User: What surface does this nanobody cover on its target, a bacterial peptidyl-prolyl cis-trans isomerase?

Target: MKTVKQGDTIRVHYTGRLEDGTVFDSSENRPPLEFTVGEGEVISGLERGVVGMNIGETKIITIPPELGYGHYMKERIFEMDRKKMPGNFNIDVGLRLQMYRADGMPVMVTVIGISENTLTMDANHPLAGKTLIFETKLVEIV

Starting nanobody: DVQLQESGGGLVQAGGSLRLSCAASGSFFRLYDMGWWRQAPGKEREFVARIKRSGDVDLADSVKGRFTISIDSAENTLALQMNRLKPEDTAVYYCFAVRRRKYWGQGTQVTVSS

The predicted pose of the binder on its target:
Amino acid sequence: MKTVKQGDTIRVHYTGRLEDGTVFDSSENRPPLEFTVGEGEVISGLERGVVGMNIGETKIITIPPELGYGHYMKERIFEMDRKKMPGNFNIDVGLRLQMYRADGMPVMVTVIGISENTLTMDANHPLAGKTLIFETKLVEIV
Amino acid sequence: DVQLQESGGGLVQAGGSLRLSCAASGSFFRLYDMGWWRQAPGKEREFVARIKRSGDVDLADSVKGRFTISIDSAENTLALQMNRLKPEDTAVYYCFAVRRRKYWGQGTQVTVSS
């Protein structure tokens, strides 16, 4: 019986959920996701979680933040004047745009709040601090 | 497969602005590095800007401060806001996605007149 090991190229179907049940990603109605285990093509928690799976097996893989998108850092939240928005963006909660840190390095930020004169911005990855729950079905070891 | 469709190109005077959009079908932006390359006549394709699936972002030095890359709240459209355009920004702009292989859009022409 063939099981997934490091270096295998595999095809999986998955549904990724947050702890509150919100789906953040899914292969539903799409071809299976193909990746090679150990090459960093997917988050490390998923890579580790698929090792040992048999073809046809469905496994619930629970991924803590350190094996997903990292810890959430409150100091990465900041407010800005709405008038300082660059360009012609449709500003709504969830917009991700590139801005610059004080040191000049580019960073992606997410709009998480909108008030009359200010925007609340979050420089964390959108999934930082989240426990991720992948319902994963191994379709094929290539 | 990932299918990519650019829009928003056109003719603009130097100093002007354009906003390019890229719609991806069958794509999960969170699983791909997504971005923009451009190709001027007689030159090789050159990198413009990229959002990595890690959340990191890179821009070519030639466009820093002038171009801004973004993803809409529905996470199905990549955009490039191009400000203070120069004639040397004239090129066909390509949306790209990469995870295992590179996927390219068909390109959208940007022409900046002096």
């Amino acid at each position: 019986m063939k099981t997934v090991k490091q270096g295998d190229t595999i095809r999986v179907h998955y549904t990724g959920r947050l702890e509150d049940g919100t789906v953040f990603d899914s292969s539903e109605n799409r071809p299976p996701l193909e990746f090679t285990v150990g090459e960093g093509e997917v988050i490390s928690g998923l890579e580790r979680g698929v090792v040992g799976m048999n073809i046809g097996e469905t496994k619930i893989i629970t991924i803590p933040p350190e094996l997903g998108y990292g810890h959430y850092m409150k100091e990465r939240i900041f407010e800005m004047d709405r008038k300082k928005m660059p360009g012609n963006f449709n500003i709504d909660v969830g917009l991700r745009l590139q801005m610059y840190r004080a040191d000049g390095m580019p960073v992606m930020v997410t709009v998480i709040g909108i008030s009359e004169n200010t925007l609340t911005m979050d420089a964390n990855h959108p999934l930082a601090g989240k426990t991720l729950i992948f319902e994963t079905k191994l379709v094929e070891i290539v | 497969d990932v299918q990519l469709q650019e829009s928003g190109g056109g003719l603009v005077q130097a100093g002007g602005s354009l906003r390019l959009s890229c719609a991806a079908s069958g794509s999960f932006f969170r699983l791909y590095d997504m971005g923009w390359w451009r190709q001027a006549p007689g030159k090789e394709r050159e990198f413009v800007a990229r959002i990595k699936r890690s959340g990191d972002v890179d821009l070519a030095d030639s466009v820093k401060g002038r171009f801004t890359i973004s993803i809409d709240s529905a996470e199905n459209t990549l955009a490039l806001q191009m400000n203070r355009l120069k004639p040397e920004d004239t090129a066909v702009y390509y949306c790209f996605a990469v995870r295992r292989r590179k996927y390219w859009g068909q390109g959208t022409q940007v022409t900046v007149s002096s």

Advisor: It covers several strands and their neighbouring loops. The binder's framework pairs backbone to backbone with the target strand carrying R96 and Q98, while CDR2 lies against target P106 to M108. CDR1 meets target Y14, R30 and L127, and CDR3 reaches the target's acidic E34 and E41. Numbering runs sequentially along each chain, without an antibody scheme. All structures and outcomes here are computed, so experiments might show something different.

User: What does Y32K in the binder's CDR1 do?

Advisor: It ranks far worse than the starting design. Binder Y32 has no stable target contact, yet with lysine there the complex cannot be placed reliably. The ring may support the loop's shape, but the contacts do not explain the loss.

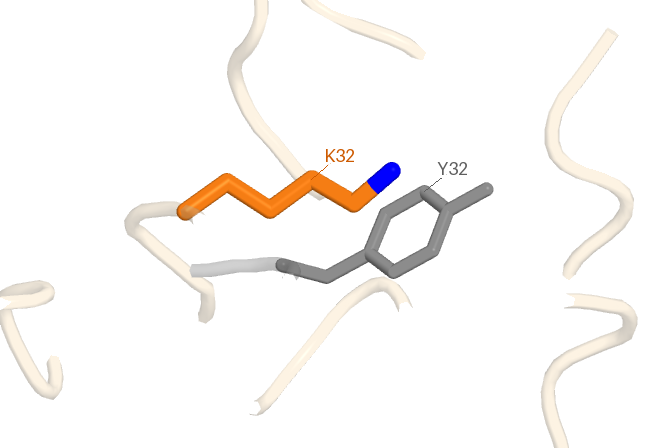
Y32K, with no target residue near enough to draw; close-ups show old side chains in gray, new ones in orange and target residues in blue. Throughout, dashed lines are the polar contacts of just the one model drawn; the text follows the consensus of the predictions, so the two can differ.

User: And D33S, next door?

Advisor: Predicted binding is much weaker. Neither side chain holds a target contact, so the effect is probably indirect. Binder R100 loses its hydrogen bond to target T36 and its packing against E41, and binder R30 leaves target L127. New framework contacts, including a salt bridge from binder E75 to target R96, apparently do not compensate.

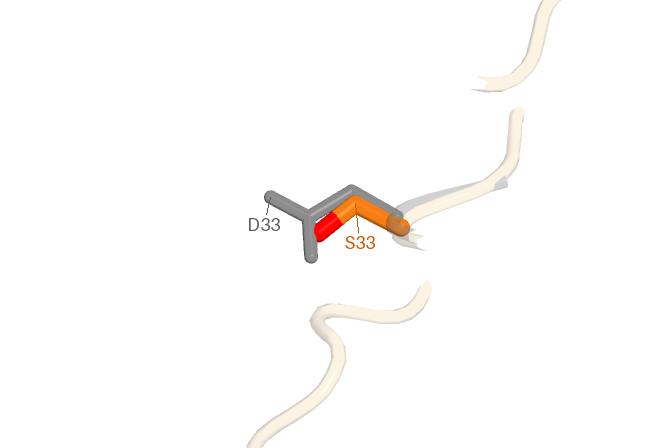
D33S, with the old binder overlaid on the new pose and no target residue near enough to draw.

User: How does F29L in CDR1 fare?

Advisor: The calculation strongly disfavors it. Neither residue steadily touches the target here, but binder R30 again loses target L127, suggesting that the smaller side chain alters how this loop sits.

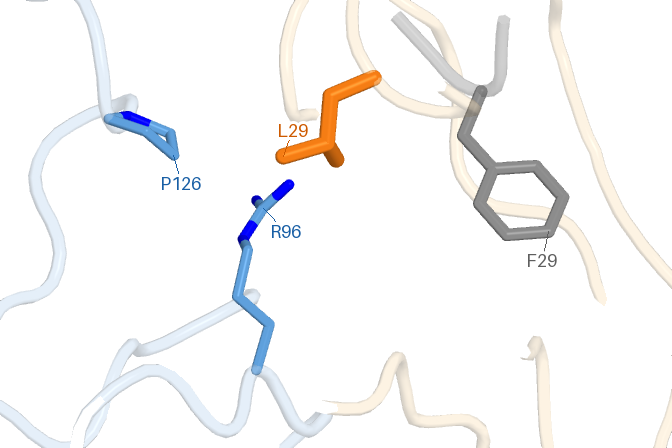
F29L with target R96 and P126.

User: What about G26K, S54Q and R100Q together, one in each CDR?

Advisor: This variant is far inferior by the score and has no dependable pose. Binder G26 and S54 only graze target R30 and H125, respectively. Binder R100, however, forms salt bridges with target E34 and E41 and a hydrogen bond with T36. Neutral glutamine cannot keep those bridges, a plausible cost, although the three changes cannot be separated.

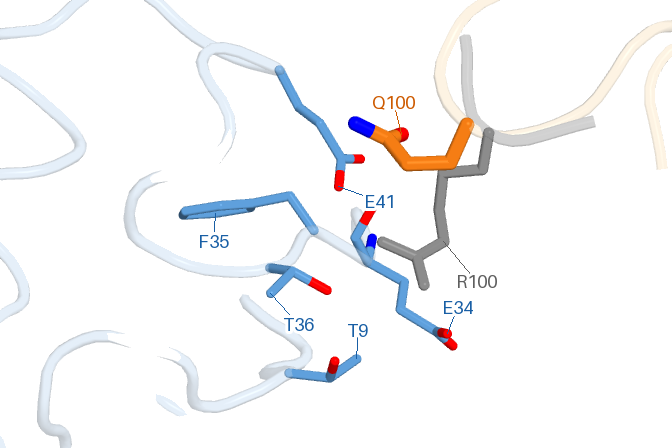
R100Q, overlaid on the earlier pose, with target T9, E34, F35, T36 and E41.

User: And G26S and F28L in CDR1, with R53N in CDR2?

Advisor: The modelled interaction gets much weaker, and the binder's placement becomes uncertain. In the running best, binder F28 rests against target R30, while binder G26 and R53 make only glancing contact. Losing the ring may matter, but so may either other change.

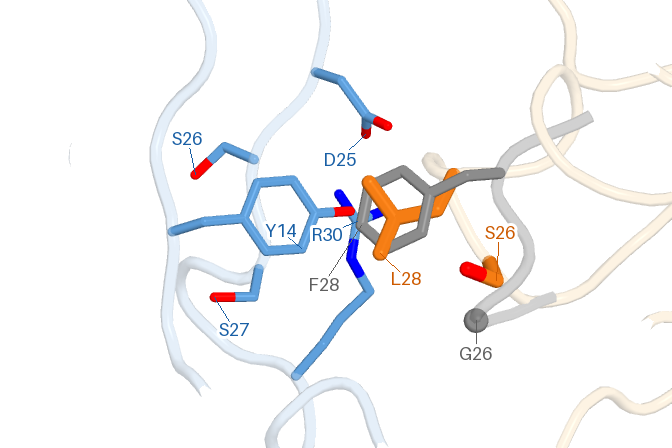
F28L and G26S, overlaid on the earlier pose, with target Y14, D25, S26, S27 and R30.

User: What happens with R99I in CDR3?

Advisor: It ranks far worse, with no reliable arrangement of the two chains. Binder R99 lies against target L33, hydrogen-bonds to the backbone of E34 and forms a salt bridge with E41. Isoleucine offers hydrophobic packing but neither polar interaction, which probably makes it a poor match for this acidic patch.

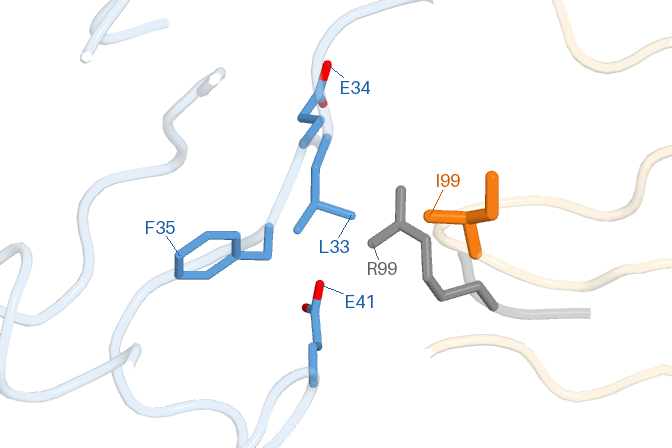
R99I with target L33, E34, F35 and E41.

User: How about F28Q in CDR1, with G55L and L59Q in CDR2?

Advisor: Predicted binding is far weaker, and no trustworthy pose emerges. Polar glutamines replace binder F28, against target R30, and binder L59, against target Q98 and P106. Leucine also adds bulk where binder G55 skims target R96, M108 and H125. Any of these could contribute.

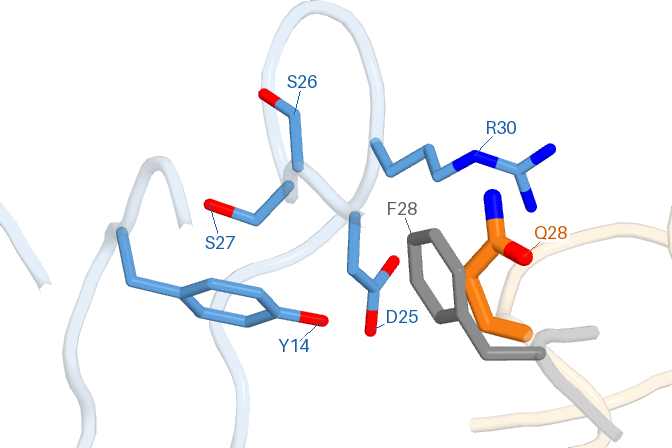
F28Q with target Y14, D25, S26, S27 and R30.

User: What does R53P do alone?

Advisor: It is heavily disfavored by the calculation, leaving the pose unresolved. Binder R53 only brushes target E41, Y69 and H125. Proline removes a positive charge near an acidic residue and constrains the backbone, but such faint contacts do not establish a cause.

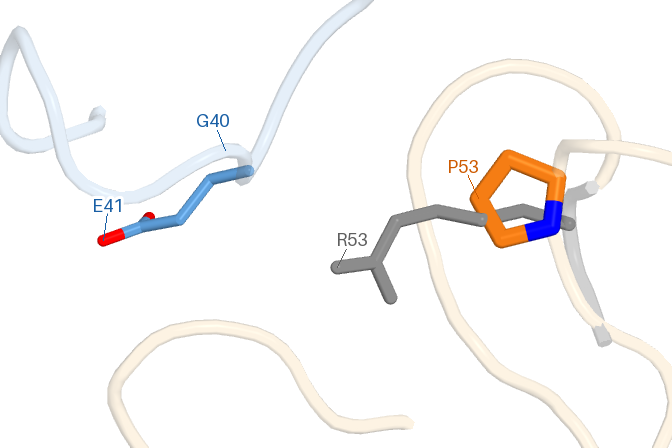
R53P with target G40 and E41.

User: And L59F?

Advisor: By the score it is far inferior, and the binder cannot be positioned with confidence. Binder L59 fits against target Q98 and P106. Phenylalanine is also hydrophobic but larger and flatter, so this spot seems to depend on leucine's size and shape.

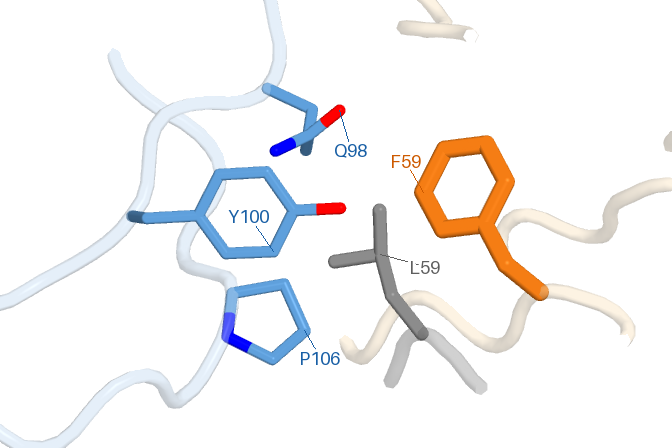
L59F with target Q98, Y100 and P106.

User: What about R53K?

Advisor: The modelled interaction gets much weaker, again without a settled pose. Lysine keeps the positive charge near target E41, so charge alone appears insufficient. Arginine's reach or flat guanidinium group may matter, though its light contacts leave that open.

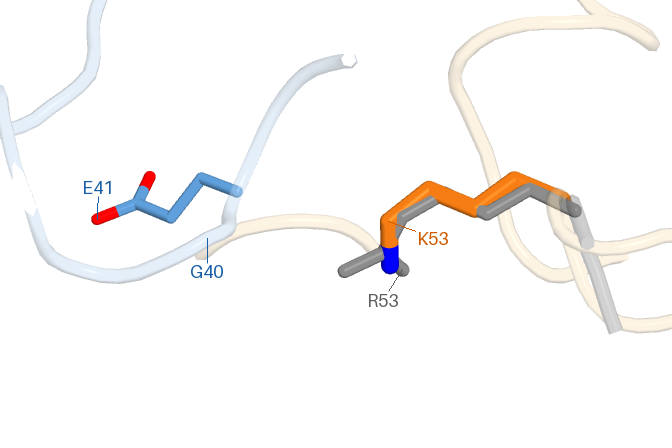
R53K with target G40 and E41.

User: How does G55D in CDR2 fare?

Advisor: Predicted binding is stronger, and this variant becomes the running best. Where glycine hardly reaches the target, aspartate forms a salt bridge with target R96 and packs against M108 and H125. A short acidic side chain seems to fill available space beside a positive charge. In the framework, binder S17 gains a hydrogen bond to target N88, and binder Q81 meets target N88 and F89.

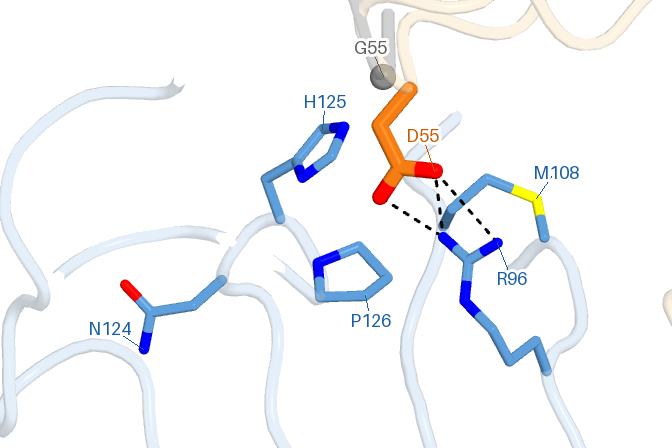
G55D with target R96, M108, N124, H125 and P126.

User: With D55 carried forward, what does R100L do?

Advisor: It ranks far worse than the running best. Binder R100's salt bridges to target E34 and E41 disappear, the pose shifts, and leucine settles against target P31. Binder L31 also loses target Y14. As the earlier glutamine variant suggests, this acidic patch probably needs a positive partner.

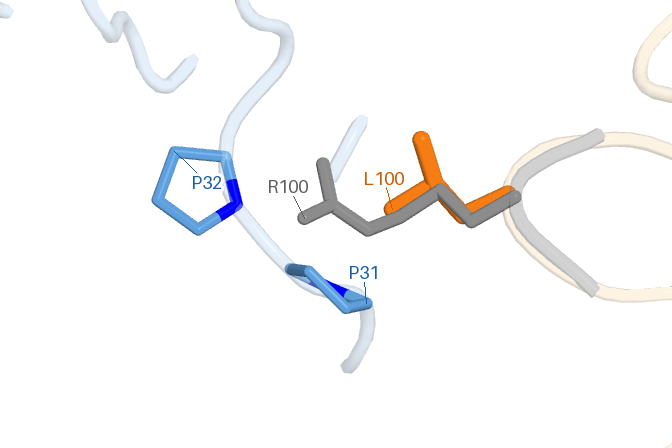
R100L with target P31 and P32, the old binder overlaid on the new pose.

User: And R30F in the binder's CDR1?

Advisor: The calculation favors it, so F30 joins D55 in the running best. Binder R30 touches target L127 but sits near the like charge of target R96. Phenylalanine packs against target F24, H125, P126 and L127 and keeps the backbone hydrogen bond to target Y69. The gain probably reflects less repulsion and a better match to this largely nonpolar patch.

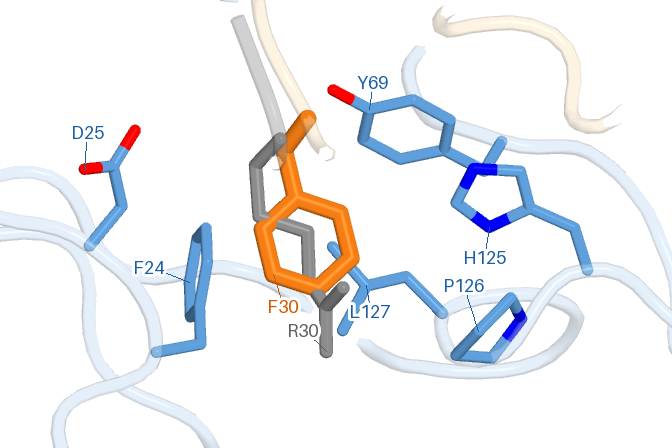
R30F with target F24, D25, Y69, H125, P126 and L127.

User: What about adding F29L and M34I in CDR1, with D55S in CDR2?

Advisor: This variant is superior by the score, and all three changes are carried forward. Binder L29 now rests against target R30, while binder I34, like the methionine, has no lasting target contact. Binder S55 trades the salt bridge with target R96 for a hydrogen bond, keeping H125 but losing M108. The backbone hydrogen bond of binder F30 moves from target Y69 to D25.

No single change can take the credit. F29L alone ranks far worse in the starting design, so its effect may depend on its neighbours.

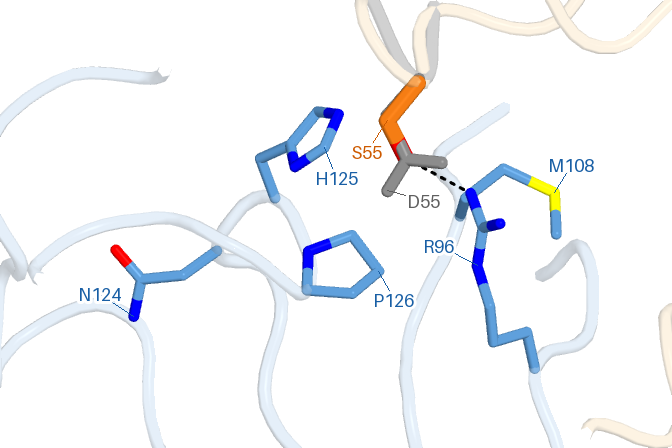
D55S with target R96, M108, N124, H125 and P126.

User: What does F28Y in CDR1 do?

Advisor: Predicted binding is much weaker, with no convincing pose, so phenylalanine stays. In the running best, binder F28 only grazes target F24, D25, R30 and R96. The added hydroxyl may be hard to accommodate, but these contacts do not account for so large a loss.

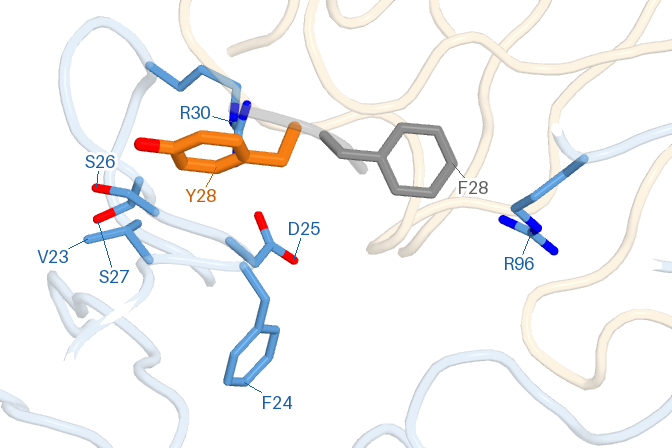
F28Y, overlaid on the earlier pose, with target residues including F24, D25, R30 and R96.

User: Which design is best overall?

Advisor: The one carrying F29L, R30F, M34I and G55S relative to the start. It ranks far better than the starting design, and its interface is predicted with confidence.

Final nanobody: DVQLQESGGGLVQAGGSLRLSCAASGSFLFLYDIGWWRQAPGKEREFVARIKRSSDVDLADSVKGRFTISIDSAENTLALQMNRLKPEDTAVYYCFAVRRRKYWGQGTQVTVSS

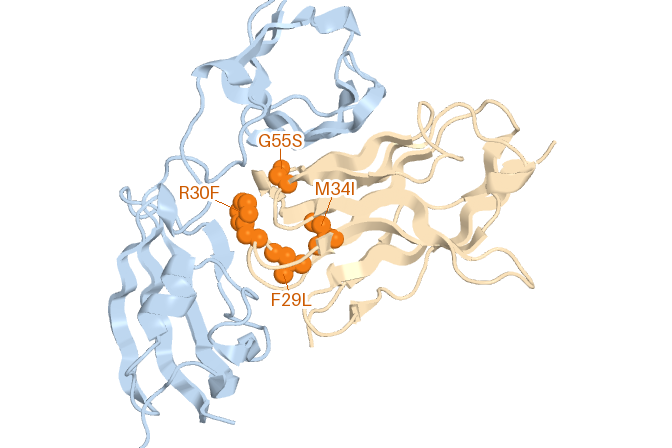
The whole final complex, with the target pale blue, the binder pale orange and side chains that differ from the start as orange spheres.

User: So what does this target want from a binder?

Advisor: The predictions favor arginines at binder positions 99 and 100, facing target E34 and E41, and phenylalanine at binder 30, against target F24 and H125 to L127. At binder 55 they favor a short polar side chain, aspartate or, in the combination tried, serine, that can engage target R96. Hydrophobic binder I51, V57 and L59 cover the patch around target P106 and M108, while binder I69 and I71 pair with the backbone of target Q98 and R96. Of those five binder positions, only 59 is probed by a change.

The predictions argue against neutral replacements for those CDR3 arginines, a positive charge at binder 30 and a bulky ring at 59. They also favor keeping binder F28, Y32, D33 and R53: although their side chains touch the target little, even changes as mild as F28Y and R53K rank far worse.